A phenylalanine sits on a helix of a bacterial phage associated protein, with a second aromatic ring and two aspartates close by. This patch is the target site for a 122-residue nanobody.

Target sequence: MWKIIKEDSDDLGFAIKCLFSQSIDLNEFKLWIEQVIRDMPIEDIPFYIFDLADFNGGIGDIDNIVGFVSSYSLSKSKKNALTGIAFLRGIDVYDPPISKEKALKALKKHPEIYHKFKRFFPFVELPLL

Starting binder: DVQLVESGGGLVQPGGSLRLSCAASGFTSSTIFLGWFRQAPGKEREFIGAINYSTGSTFYAVSEKGRFTISRDNSKNTLYLQMNSLRPEDTAVYYCAAITRRRDDDGPDFYWGQGTLVTVSS

Modelled complex:
Amino acid sequence: MWKIIKEDSDDLGFAIKCLFSQSIDLNEFKLWIEQVIRDMPIEDIPFYIFDLADFNGGIGDIDNIVGFVSSYSLSKSKKNALTGIAFLRGIDVYDPPISKEKALKALKKHPEIYHKFKRFFPFVELPLL
Amino acid sequence: DVQLVESGGGLVQPGGSLRLSCAASGFTSSTIFLGWFRQAPGKEREFIGAINYSTGSTFYAVSEKGRFTISRDNSKNTLYLQMNSLRPEDTAVYYCAAITRRRDDDGPDFYWGQGTLVTVSS
Repeated sequence: MWKIIKEDSDDLGFAIKCLFSQSIDLNEFKLWIEQVIRDMPIEDIPFYIFDLADFNGGIGDIDNIVGFVSSYSLSKSKKNALTGIAFLRGIDVYDPPISKEKALKALKKHPEIYHKFKRFFPFVELPLL
Repeated sequence: DVQLVESGGGLVQPGGSLRLSCAASGFTSSTIFLGWFRQAPGKEREFIGAINYSTGSTFYAVSEKGRFTISRDNSKNTLYLQMNSLRPEDTAVYYCAAITRRRDDDGPDFYWGQGTLVTVSS
């Protein structure tokens, strides 16, 4: 169900990009990890998922825990849409790559990013777009 | 080898509480996770939660938040599952497991107890 293995890791890649774009924080990322554990057959869960569920360090260490880097990529416009989600949530975004106005405009151009975010993080209150 | 023996299962009324115990033997001081699982009739085994035995930190996968609490007693090598506000849907065989890193791939190795039956019935 969730794509979280080295050879097929697009869902992990999206969740990590949300974390690094500040659209979610580490605690919310870990709630997604708990959701992954709930949703998948236990024999299909890579051990690094349990390490992430227990993790309390800096987000820069996540790739070391995972043991690989996802090949998942987003266009610049879709990355801007993730920053738009952070602004929509009222996050005081640290060192934002673009203005709030441009980020929200990018988000409106990419409703698929808004809906994917809601599907991944149903436990997050996300204002209507 | 780690051996795990669950106890404390039984019949309980809806709204009741039950505390399950898991006695461990052969347990090492290495970093491992000890977890609780359950399997209802006709359903797949479901992860409830786990504890890092060395640090005592816990995490949960069960959506029934606030009803189940995992704890340990290091002096007795015992893992506990406190279950409150029980409902008929909680009827299952409950398993304790040790979750370790499999040497030959990224998947976990599990060492299972034999399980203890919990029946929630009016």

Every structure and binding verdict here comes from computation, not experiment. Numbering runs sequentially along each chain and follows no antibody scheme.

That phenylalanine is target Phe47, and its neighbours are Phe50, Asp51 and Asp54. Initially, binder Phe33 and Ile99 rest against both rings, Arg101 pairs with target Asp51, and Asn52 and Ser57 hydrogen-bond to target Asp54. Each mutant is built on, and compared with, the best binder so far: the working design.

Take I99P/R101K; the predicted verdict is severely detrimental. Both CDR3 residues normally touch target Phe47, and the mutant cannot be placed reliably. Proline restricts the backbone and lysine has less reach than arginine, so either could be responsible.

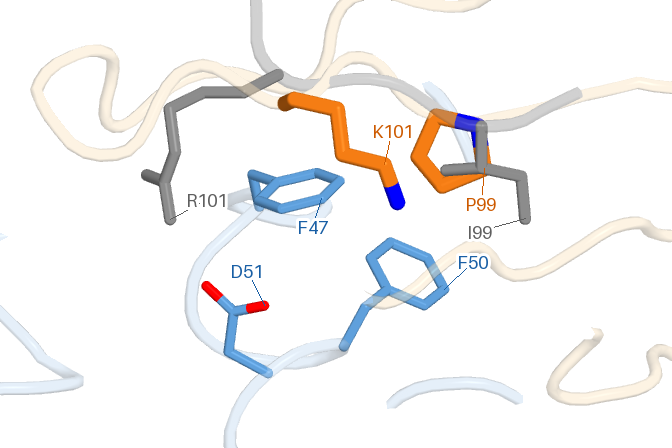
I99P/R101K, with old side chains gray, new ones orange, and target Phe47, Phe50 and Asp51 blue. Throughout, dashed lines are the polar contacts of just the one model drawn; the discussion ignores those that don't recur across predictions.

Against the target, F33K/R101W is predicted to perform far worse than the working design. No trustworthy bound arrangement emerges. Plausibly, lysine in CDR1 brings a charge against the target's rings, while tryptophan forfeits the salt bridge to target Asp51.

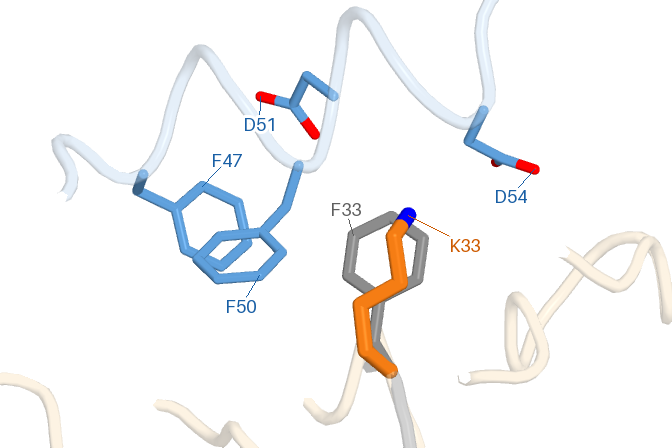
F33K laid onto the earlier design's pose, with target Phe47, Phe50, Asp51 and Asp54.

Now I99V/D106E/F110Y. Computed verdict: a large loss. The original residues hold, respectively, the target's two rings, its Phe47 backbone and its Ile42. Each mutation looks conservative, yet together they leave the binding geometry uncertain, and no single culprit can be named.

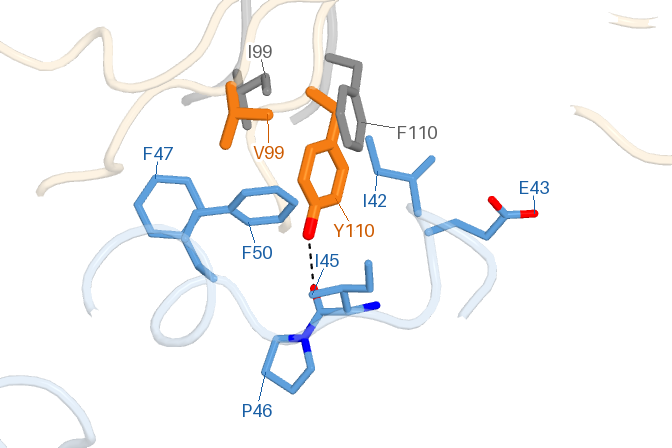
F110Y and I99V beside target Ile42, Phe47 and Phe50.

Consider F33Y. Relative to the working design, predicted affinity is raised. The ring still lies against target Phe47, Phe50 and Asp54, and the residue now hydrogen-bonds to Asp51 and Asp54. Tyrosine seems suited to this border between aromatic and acidic surface, offering a ring to one and a hydroxyl to the other. Elsewhere, the binder's own Phe47 reaches target Phe50, while binder Asp106 loses its backbone bond. F33Y is carried forward.

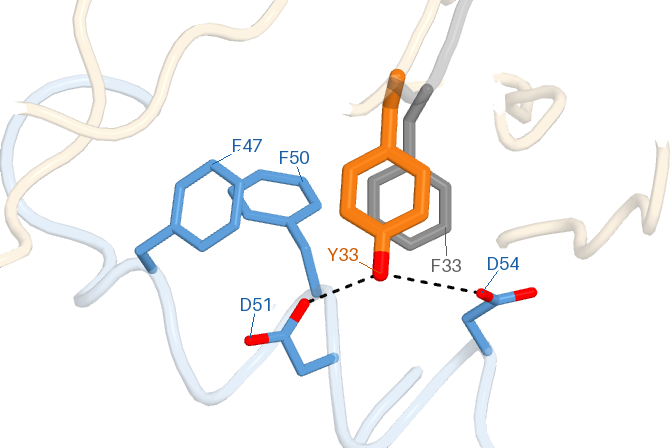
F33Y among target Phe47, Phe50, Asp51 and Asp54.

The binder with I32Y is a comparable hit in the prediction. Either side chain at this CDR1 position touches target Phe47, so the larger ring apparently adds little. Contacts elsewhere appear with target Leu31 and Pro46, and one with Phe50 disappears. Ile32 stays.

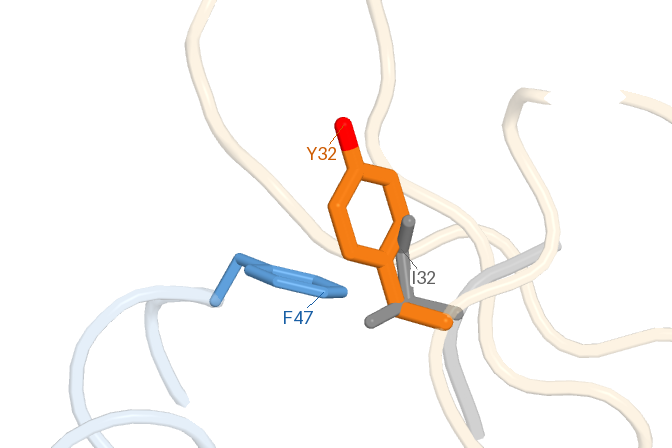
I32Y next to target Phe47.

With F59P, modelled affinity worsens sharply. In CDR2, Phe59 covers target Phe50, Ala53 and Asp54; proline reaches only the latter two, and binder Arg45 leaves target Ile42. Lost aromatic packing and a constrained backbone are both plausible causes.

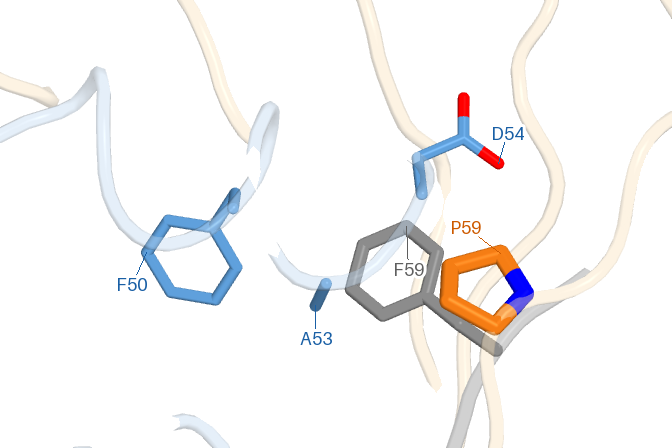
F59P with target Phe50, Ala53 and Asp54.

Take T100F/F110D; the computed verdict is detrimental. Binder position 100 only grazes target Phe47, before and after. Phe110, however, lies against target Ile42 and Phe50, whereas aspartate finds no lasting partner, probably because a charge suits this greasy surface poorly. The binder also shifts, bringing its Glu44 near the like-charged target Asp39.

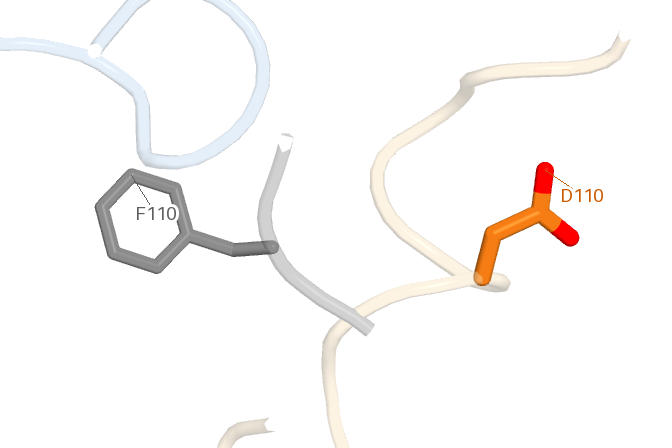
F110D, with the old binder laid onto the new pose.

D105S/G107L is predicted to perform better than the working design. Binder position 105 makes no consistent contact in either form. Gly107 merely brushes target Phe47, but leucine settles against target Asp44, and binder Asp106 regains its backbone bond to Phe47. Added packing may steady CDR3, though removing a negative charge near an acidic target could also help. Both mutations are kept.

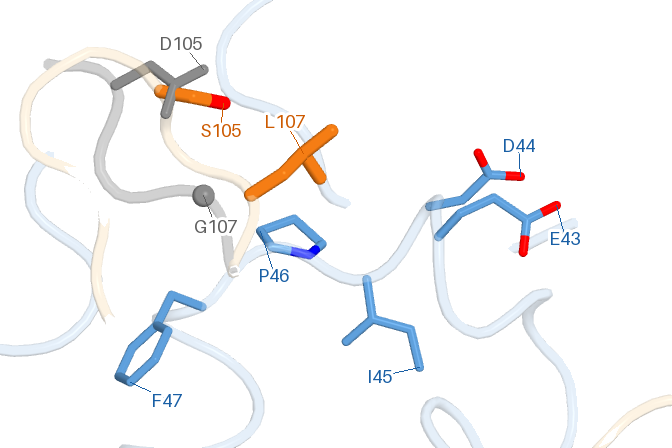
D105S/G107L along target Glu43, Asp44, Ile45, Pro46 and Phe47.

Now Y33T/S57K. Predicted verdict: a heavy loss. Both original residues hydrogen-bond to target Asp54, and the mutant has no dependable placement. Threonine is probably too small to replace tyrosine across the rings and aspartates, although lysine's share cannot be separated.

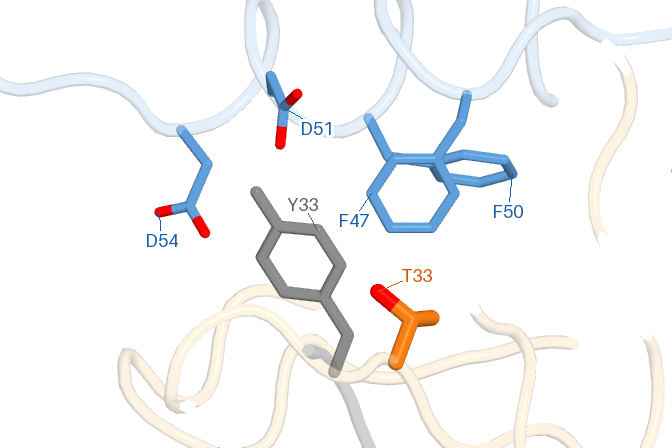
Y33T with target Phe47, Phe50, Asp51 and Asp54.

Consider P108A. Expected affinity is neither appreciably raised nor lowered. Alanine keeps the contact with target Phe47 and, having the amide hydrogen that proline lacks, gains a backbone bond to target Ile45. Binder Arg45 also bonds to the target backbone at Ile37 and Met40. Rearranged packing may offset this: binder Phe37 moves from target Ile42 to Phe50, which binder Phe59 releases. The working design is unchanged.

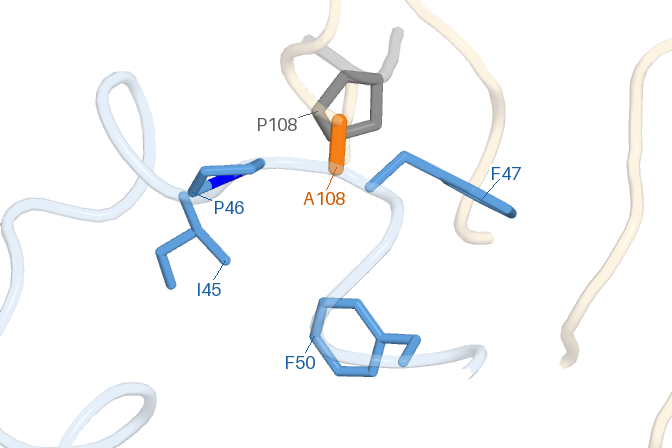
P108A beside target Ile45, Pro46, Phe47 and Phe50.

The binder with S57Y/F59Y/F110I is a far weaker predicted hit. Tyr57 leans on target Asp54 without serine's hydrogen bond, and neither Tyr59 nor Ile110 retains contact with target Phe50. These losses presumably outweigh a new contact between binder Leu107 and target Pro46.

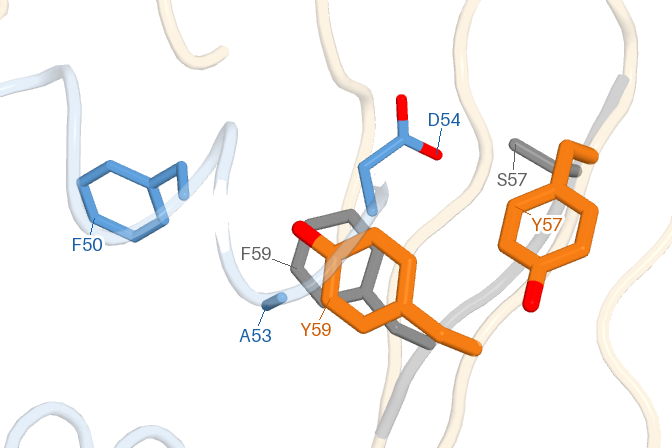
F59Y and S57Y with target Phe50, Ala53 and Asp54.

With F59L/P108W, computed affinity worsens greatly. Leucine removes a ring beside target Phe50, and tryptophan may crowd the space proline occupies against target Phe47. The modelled complex is too uncertain for contacts to settle the cause.

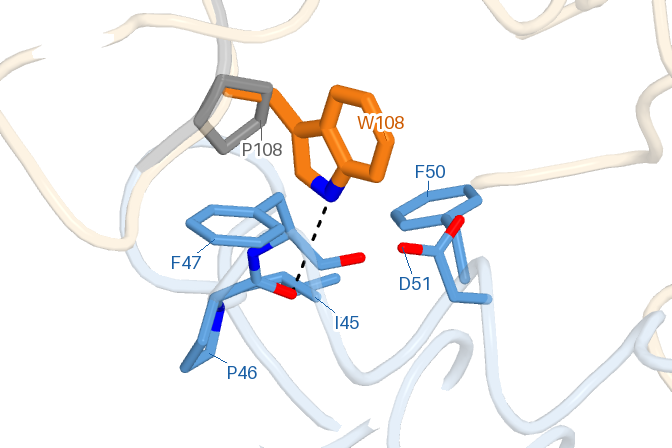
P108W near target Ile45, Pro46, Phe47, Phe50 and Asp51.

Take S57T/F59D; the predicted verdict is detrimental. Thr57 only skims target Asp54 and Asn56, losing serine's hydrogen bond. Asp59 keeps target Ala53 but gives up Phe50 and Asp54, and lies near target Glu34, where repulsion is likely.

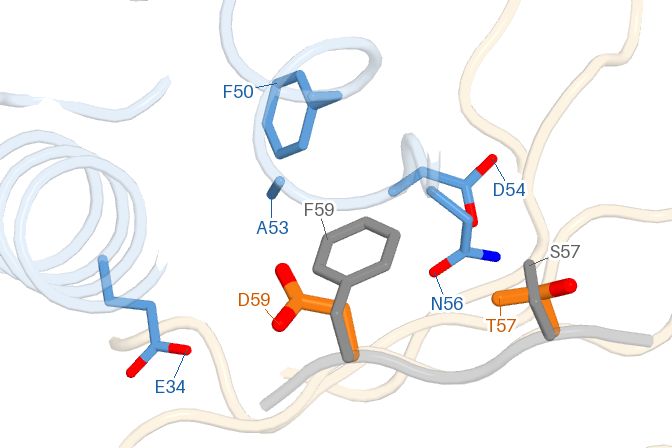
S57T/F59D with target Glu34, Phe50, Ala53, Asp54 and Asn56.

Against the target, S57R/T100S/P108A is predicted to outperform the working design. Arg57 replaces the hydrogen bond to target Asp54 with a salt bridge, while Ser100 scarcely meets target Phe47. Ala108 again bonds to target Ile45, with similar framework rearrangements, and binder Glu44 now touches target Arg38. Since P108A alone is neutral, the salt bridge is the likeliest explanation, though no mutant isolates it. All three mutations are carried forward.

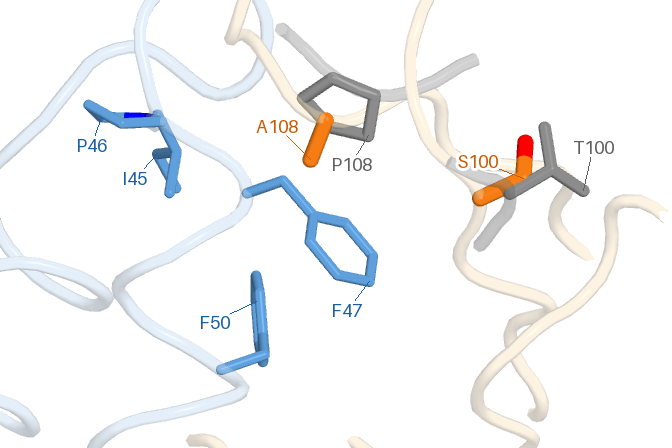
P108A and T100S beside target Ile45, Pro46, Phe47 and Phe50.

Now Y33H/D106V. Computed verdict: a large loss. Val106 preserves the backbone bond to target Phe47. His33 keeps both target rings and the bond to Asp51, but no longer reaches Asp54, and binder Ile32, Phe37 and Glu44 lose contacts while Thr31 and Arg57 gain some. Histidine's shorter reach is a reasonable suspect, although valine may contribute.

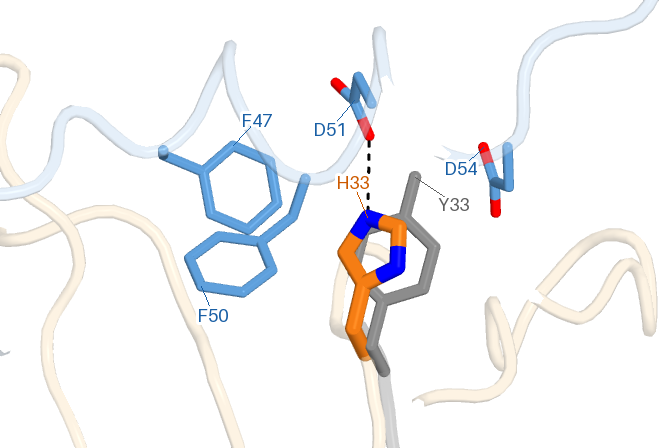
Y33H among target Phe47, Phe50, Asp51 and Asp54.

The best design overall carries F33Y/S57R/T100S/D105S/G107L/P108A. Its interface is modelled with confidence, and it is predicted to bind far better than the start.

Final sequence: DVQLVESGGGLVQPGGSLRLSCAASGFTSSTIYLGWFRQAPGKEREFIGAINYSTGRTFYAVSEKGRFTISRDNSKNTLYLQMNSLRPEDTAVYYCAAISRRRDSDLADFYWGQGTLVTVSS

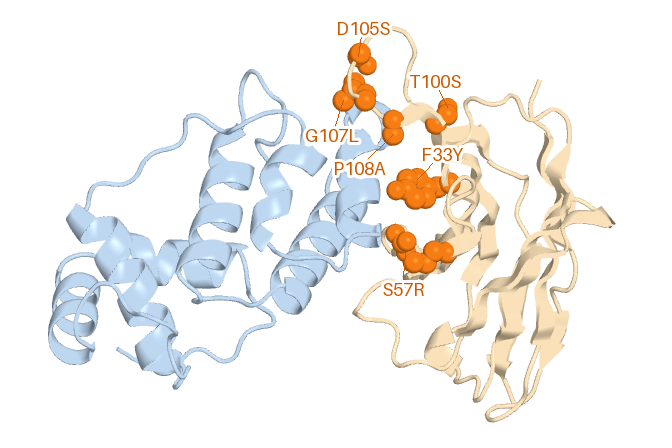
The final complex, with target pale blue, binder pale orange and side chains differing from the start as orange spheres.

The predictions favor a binder that covers target Phe47 and Phe50 with nonpolar groups while giving Asp51 and Asp54 hydrogen-bond donors or positive charges. Tyrosine at binder position 33 does both, and is the only gain shown in isolation. The favored binder flanks it with Arg57 and Arg101 for the aspartates, Ile99 for the rings, Phe59 for target Ala53 and Asp54, and Phe110 for target Ile42 and Phe50. In CDR3, Leu107 adds packing while Asp106 and Ala108 bond backbone to backbone.

The predictions disfavor proline at binder position 59. Less certainly, because these mutations come in combinations, they also argue against shorter or charged residues at 33, acids at 59 or 110, great bulk at 108, and disturbing Ile99 or Arg101.